The target is a coiled coil domain-containing protein from Pseudomonadota, possibly just one domain of it. Its binding site is almost entirely helical, joining a stretch near the start of the chain with a patch near the end. The binder is a nanobody, numbered sequentially rather than by an antibody scheme. All structures and outcomes here are computational predictions, not measurements.

Target sequence: MADLEHYKAKLNAQLDEWKADLDKMRAKADSKSADARKEMNESIEALESKLAQGRSKLEELRGASTEAFESMRAGANNAWDSIKEAFDKAKSKF

Starting nanobody: QVQLQESGGGLVQAGGSLRLSCAASGSTSDIFAMGWYRQAPGKQRELVAVIIGRGTSYADSVKGRFTISRDNAKNTVYLQMDSLRPEDTAVYYCNADLGISSGEFYWGQGTQVTVSS

Here is the predicted structure of the unmutated complex.
């Protein structure tokens, strides 16, 4: 059985892993011509926004009572699924 | 079906170090996250650290002293424990988790860590 702290830790570790993915994407974009780099940079900015939203959601969960946490779990799962989808779609450009 | 085997526990003086290992076998491709928990006598089991890919998260009580890491080639996760304190005394359990929203975990048998003052 996962406790509240385990769930929040998984969410945090996943954000940290996505940040590492984004850092690699930035490095690849920096190696490209100006034309190729523009579209990659737009994708990177979109992913940065998604990660910022994820960090904000995690802070909401960290501040929530145990009772509020259970009501927020589905929304958090959906947010992380949305971030994952964004990263999966962007990877083909890099 | 995932099997987990911990090793590396023992007795150490305060300020010392230990490195725990957890080898995973079986259906290891299904593993989403691995981590370490601990349970001191009379206490609830508590999270110590989690690793997903290169991403990590730590309990506040161990940040800066413990480091979780993994060797993907060996399906092994490690917990390097430095600056150990008597309150770190516990049975340490390795854990494997099949998804972000999953409530299903696999657990190792545990390894005792005792920190003497």

Each design mutates the incumbent, the best nanobody so far, and is compared with it. Mutated residues belong to the binder, and the partners they contact belong to the target.

Phe105, in CDR3, rests against the target's His6. What does mutating Phe105 to Tyr do to binding?

Prediction: Nothing notable; binding holds steady and the incumbent stays. Tyrosine leaves His6 and only grazes Lys10, suggesting that this ring contact matters little.

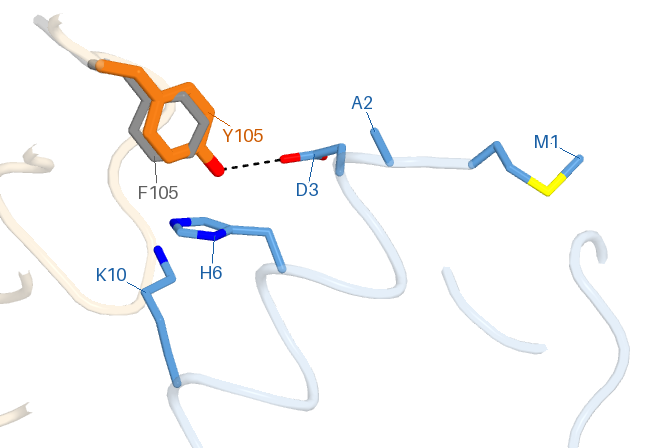
Phe105 to Tyr near His6 and Lys10, with the old side chain gray, the new one orange and target residues blue. Dashes in these pictures mark polar contacts in a single prediction; the text goes by what most predictions agree on, which may be fewer bonds.

Ser101, in CDR3, only brushes Lys10 and Asn77. After mutating Ser101 to Tyr, does the binder attach better?

Prediction: Yes, it attaches better, and Tyr101 is carried forward. The tyrosine lies against Asn77 and Asp81, hydrogen bonding to Asp81 and the Asn77 backbone, while the binder's Ile100 gains contact with Gln14. The long, hydroxyl-tipped ring probably reaches a patch that serine cannot exploit.

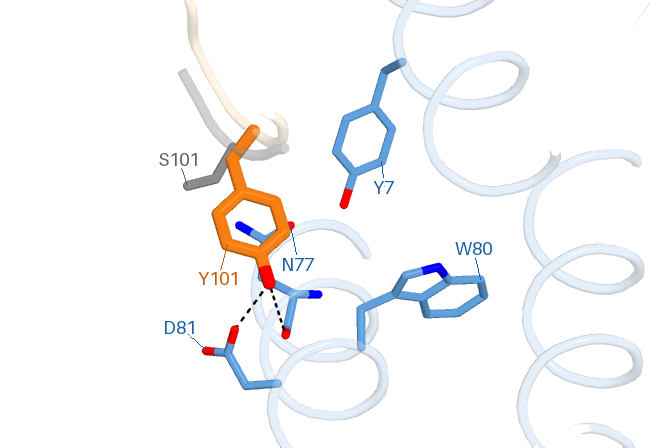
Ser101 to Tyr near Asn77, Trp80 and Asp81.

Val50, in CDR2, sits against Ala9 and Lys10. What outcome is expected from Val50 to Asp?

Prediction: Binding is likely much impaired, and no reliable bound structure emerges. Burying a charge in a nonpolar contact is probably too costly, even beside a lysine.

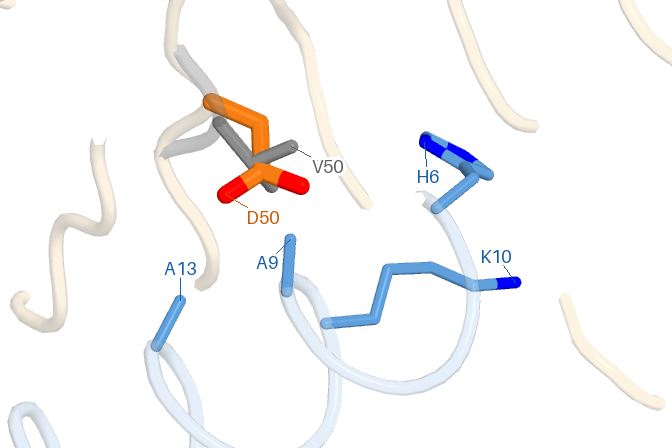
Val50 to Asp, overlaid on the earlier pose, near Ala9 and Lys10.

Gly55, in CDR2, lightly touches Ala13, Asp16 and Glu17. What does Gly55 to Leu do to binding?

Prediction: It weakens binding sharply, leaving the binder's placement uncertain. Leucine may crowd the helix or disfavor a loop shape that glycine allows.

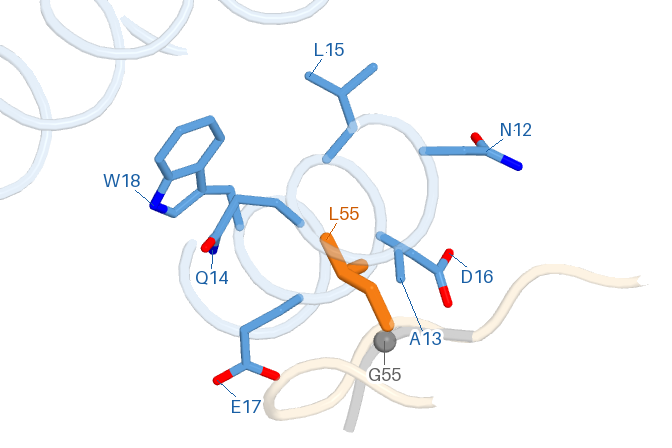
Gly55 to Leu, overlaid on the earlier pose, near Ala13, Asp16 and Glu17.

Ala33, in CDR1, contacts Lys10. Arg54, in CDR2, lies against Glu17 and Ala20, forms salt bridges with Glu17 and Asp21, makes a backbone hydrogen bond to Glu17, and sits near the like-charged Lys24. Does the binder attach better with Ala33 to Asn and Arg54 to Asn?

Prediction: No, it attaches far less well, with no convincing docked arrangement. Lost salt bridges or crowding at Lys10 could be responsible; the mutations cannot be judged separately.

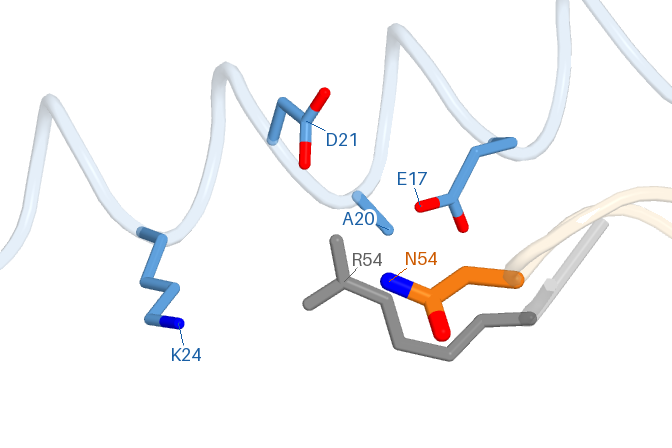
Arg54 to Asn, overlaid on the earlier pose, near Glu17, Asp21 and Lys24.

In CDR3, Gly99 and Ile100 both make backbone hydrogen bonds to Lys10, and Ile100 also contacts Leu11 and Gln14. What outcome is expected from Gly99 to Gln with Ile100 to Tyr?

Prediction: Binding is likely impaired. Gln99 loses its hydrogen bond, while Tyr100 keeps its own, stays on Leu11 and trades Gln14 for Trp80. The looser hold on Lys10 may matter, though either mutation could be the cause.

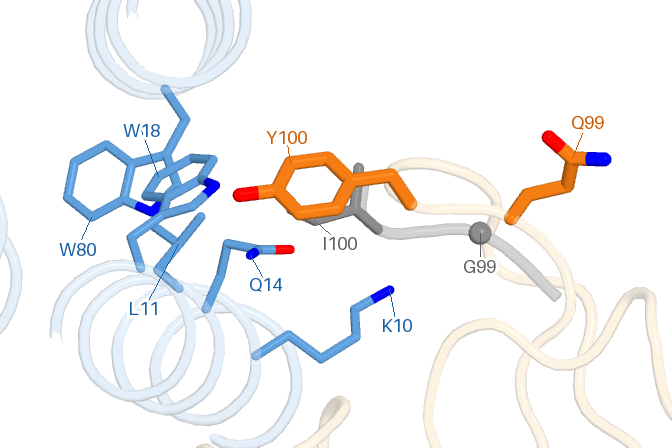
Gly99 to Gln and Ile100 to Tyr near Lys10, Leu11, Gln14 and Trp80.

Thr56, in CDR2, makes a backbone hydrogen bond to Asp16. What does Thr56 to Asp do to binding?

Prediction: It weakens binding greatly. The hydrogen bond disappears, as does the contact of the binder's Ile100 with Gln14. The new carboxylate sits close to Asp16, so repulsion is the likely reason.

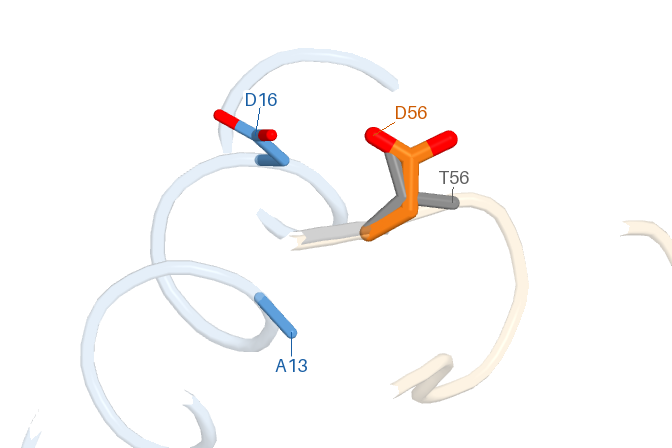
Thr56 to Asp near Ala13 and Asp16.

Tyr101, in CDR3, packs against and hydrogen bonds to Asn77 and Asp81. After Tyr101 to Gly, does the binder attach better?

Prediction: No, it attaches less well. Glycine merely skims Lys10, and the binder's Ile100 loses its hydrogen bond to Lys10 while gaining contact with Tyr7. The tyrosine apparently both anchors and steadies the loop.

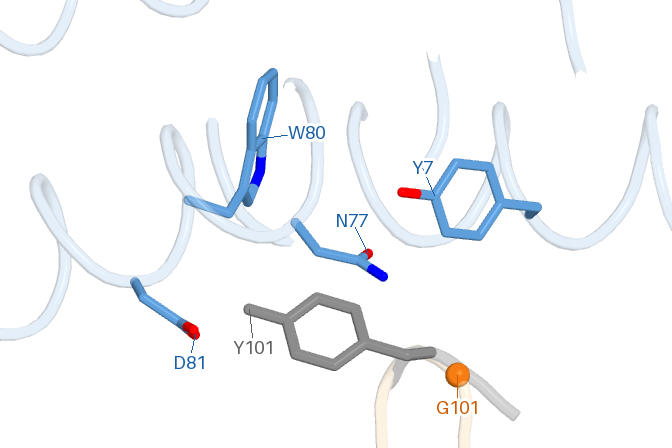
Tyr101 to Gly near Tyr7, Asn77 and Asp81.

Ile100, in CDR3, contacts Leu11 and Gln14 and bonds to Lys10 through its backbone. What outcome is expected from Ile100 to Leu?

Prediction: Binding is likely improved, and this design becomes the incumbent. Leucine keeps those contacts and adds packing against Lys10 and Trp80. The binder's Tyr101 also gains contact with Trp80 and a hydrogen bond to the Asp81 backbone. Branching farther from the main chain seems to fit this hydrophobic spot better.

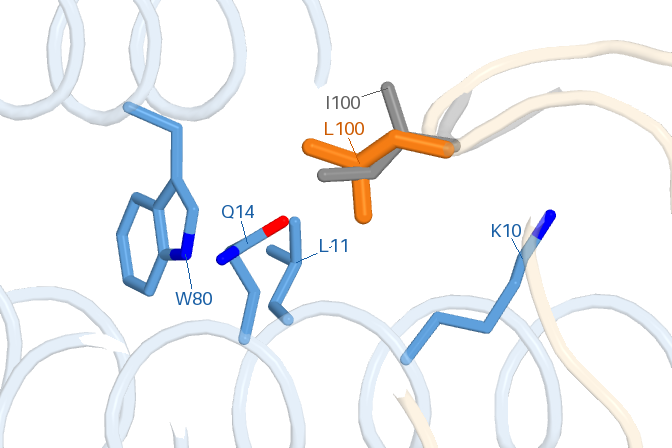
Ile100 to Leu near Lys10, Leu11, Gln14 and Trp80.

Asp97, in CDR3, hydrogen bonds to His6 and lies against Lys10 in a salt bridge. What does Asp97 to Glu do to binding?

Prediction: It weakens binding. Glutamate keeps these interactions, but the binder loses Ala33's contact with Lys10, Gly99's hydrogen bond to Lys10 and Leu100's contact with Gln14. The extra length probably disturbs its neighbors' fit.

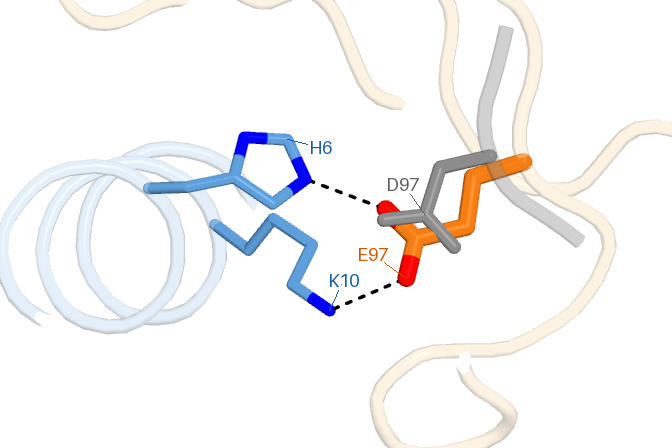
Asp97 to Glu near His6 and Lys10.

Phe32, in CDR1, grazes Gln14, and Asn95, in CDR3, grazes His6. Does the binder attach better with Phe32 to Leu and Asn95 to Tyr?

Prediction: No, it attaches less well. Leu32 still hardly reaches Gln14. Tyr95 packs against and hydrogen bonds to His6, which the binder's framework Leu47 now also contacts. However, the binder's Tyr37 and Asp97 lose their hydrogen bonds to His6, and its Ser57 leaves Ala13. The new contacts may simply displace old ones, though neither mutation is isolated.

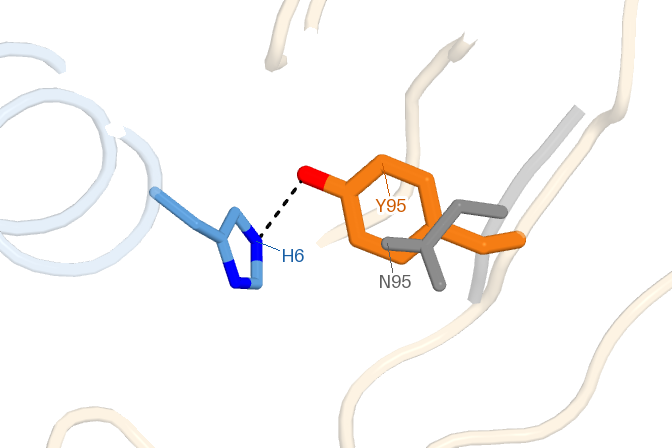
Asn95 to Tyr near His6.

Ile52, in CDR2, nestles against Lys10, Ala13 and Gln14. What outcome is expected from Ile52 to Ser?

Prediction: Binding is likely severely impaired, with no dependable model of the complex. Small, polar serine presumably cannot replace this nonpolar packing.

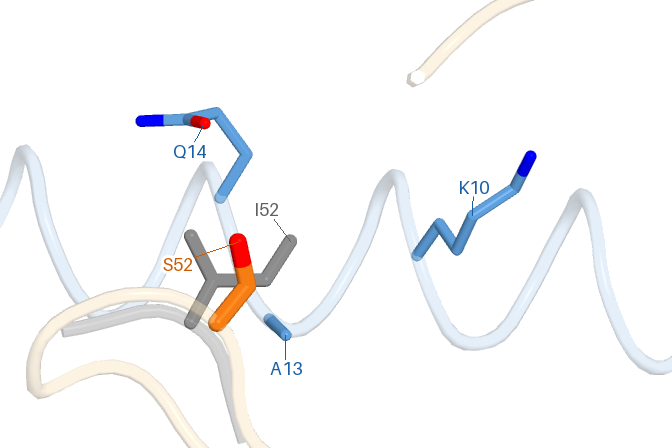
Ile52 to Ser near Lys10, Ala13 and Gln14.

Ser57, in CDR2, contacts Ala9, Asn12 and Ala13 and hydrogen bonds to Asn12. What does Ser57 to Glu do to binding?

Prediction: It weakens binding, despite keeping the Asn12 bond and adding a salt bridge to the target's Arg62. Contact with Ala13 is lost, and the binder's Ala33 leaves Lys10. A larger side chain may fit poorly so close to the helix.

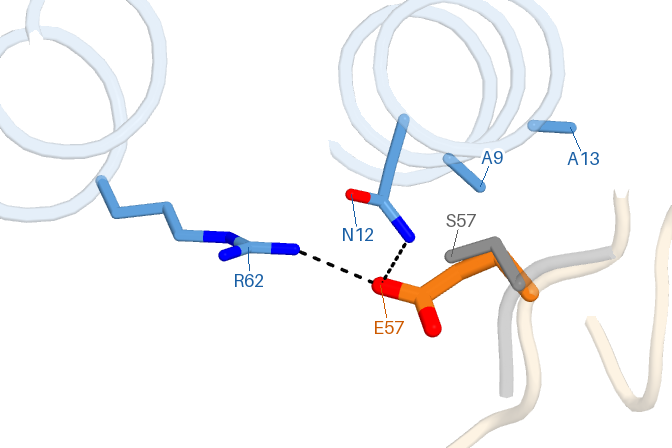
Ser57 to Glu near Ala9, Asn12, Ala13 and Arg62.

Starting from the same serine and its contacts, does the binder attach better after Ser57 to Ile?

Prediction: No, it attaches much less well and has no well-defined position on the target. Isoleucine adds bulk, like glutamate, and also cannot make the side-chain hydrogen bond to Asn12, which may explain the larger loss.

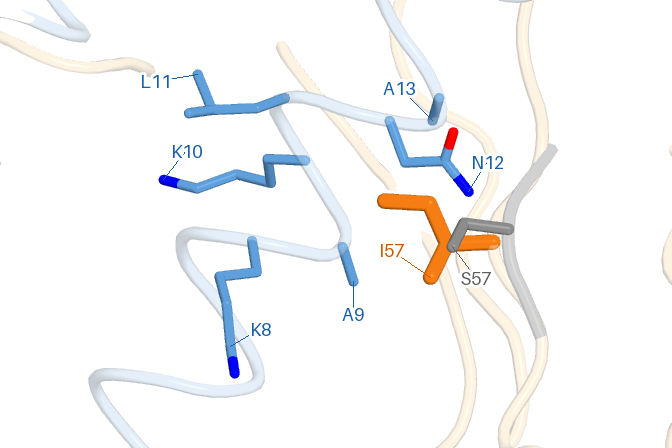
Ser57 to Ile, overlaid on the earlier pose, near Ala9, Asn12 and Ala13.

The incumbent's Ile52 still lies against Lys10, Ala13 and Gln14. What outcome is expected from Ile52 to Asn?

Prediction: Binding is likely greatly impaired, again without a trustworthy bound structure. Asparagine is closer to isoleucine in size than serine is, so nonpolar character appears to matter here.

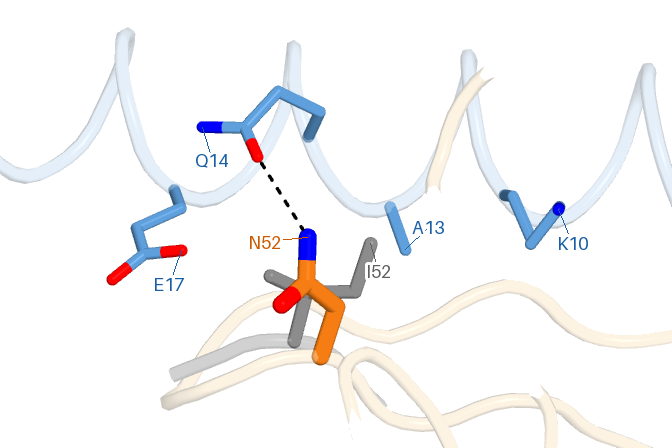
Ile52 to Asn near Lys10, Ala13 and Gln14.

Phe32, in CDR1, brushes Gln14, while Asp97, in CDR3, hydrogen bonds to His6 and forms a salt bridge with Lys10. What do Phe32 to Tyr and Asp97 to Ser do to binding?

Prediction: They strengthen binding, and both are carried forward. Tyr32 hydrogen bonds to Gln14. Ser97 gives up the His6 bond and the salt bridge but hydrogen bonds to Lys10. The salt bridge seems dispensable in this combination, though neither mutation can take sole credit.

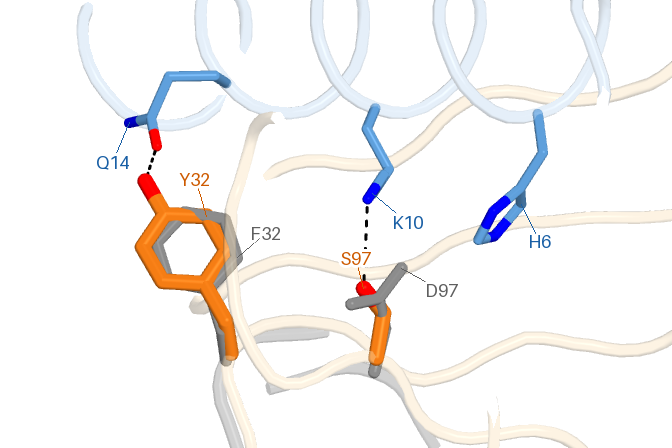
Phe32 to Tyr and Asp97 to Ser near His6, Lys10 and Gln14.

Gly55, in CDR2, skims Ala13, Asp16 and Glu17, and Phe105, in CDR3, rests on His6. Does the binder attach better with Gly55 to Leu and Phe105 to His?

Prediction: No, it attaches far less well, and its placement is unresolved. Leu55 alone did the same in an earlier design, so it is the likelier cause; the effect of His105 is unknown.

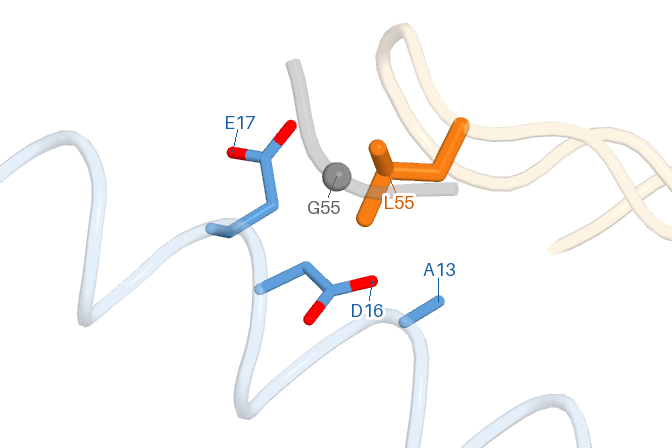
Gly55 to Leu near Ala13, Asp16 and Glu17.

Tyr32, in CDR1, hydrogen bonds to Gln14. Tyr101, in CDR3, contacts Leu11, Asn77, Trp80 and Asp81, hydrogen bonding to Asn77 and Asp81. What outcome is expected from Tyr32 to Met with Tyr101 to Gln?

Prediction: Binding is likely much impaired. Met32 only grazes Gln14, and Gln101 retains packing and a hydrogen bond with Asn77 alone. Both losses probably contribute, in unknown shares.

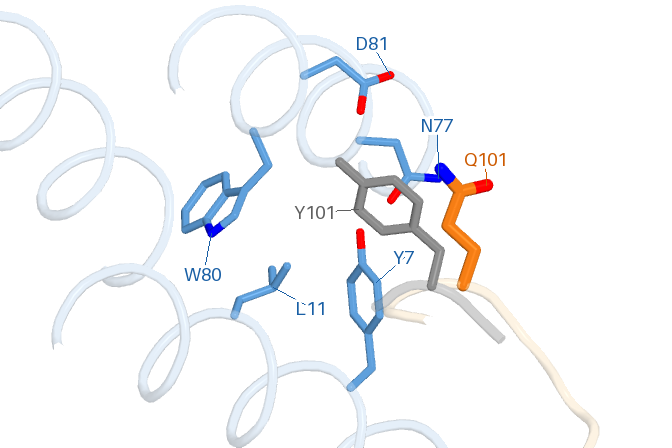
Tyr101 to Gln near Leu11, Asn77, Trp80 and Asp81.

The best design overall carries Phe32 to Tyr, Asp97 to Ser, Ile100 to Leu and Ser101 to Tyr. It is predicted to bind far better than the starting nanobody, with a confidently modelled interface.

Final nanobody: QVQLQESGGGLVQAGGSLRLSCAASGSTSDIYAMGWYRQAPGKQRELVAVIIGRGTSYADSVKGRFTISRDNAKNTVYLQMDSLRPEDTAVYYCNASLGLYSGEFYWGQGTQVTVSS

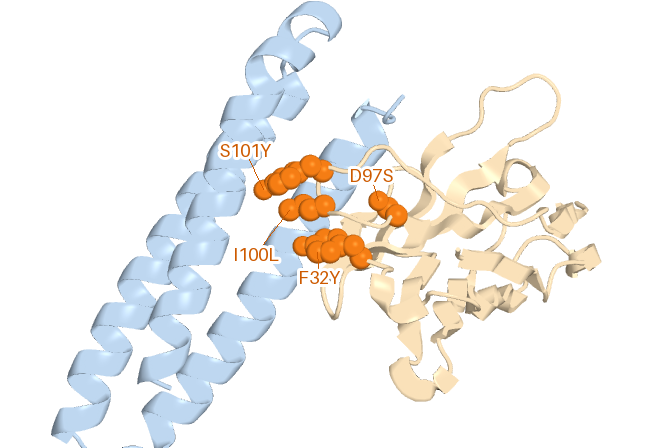
The final complex, with the target pale blue, the binder pale orange and side chains that differ from the start as orange spheres.

For this target, the predictions favor a binder that surrounds Lys10 and reaches across to Asn77, Trp80 and Asp81. In CDR3, that means leucine at 100 against the target's Leu11 and Trp80, tyrosine at 101 for packing and hydrogen bonds, and backbone bonds to Lys10 from positions 99, 100 and 102. Tyrosine at 32, facing the target's Gln14, and serine at 97 are favored as a pair.

In CDR2, the predictions favor nonpolar Val50 and Ile52, glycine at 55 and a small hydrogen-bonding serine at 57. Arg54 complements the target's Glu17 and Asp21, although it is never mutated alone. The changes to avoid are polar side chains at 50 or 52, bulk at 55 or 57, a negative charge at 56 beside the target's Asp16, a longer acid at 97 and removal of the ring at 101.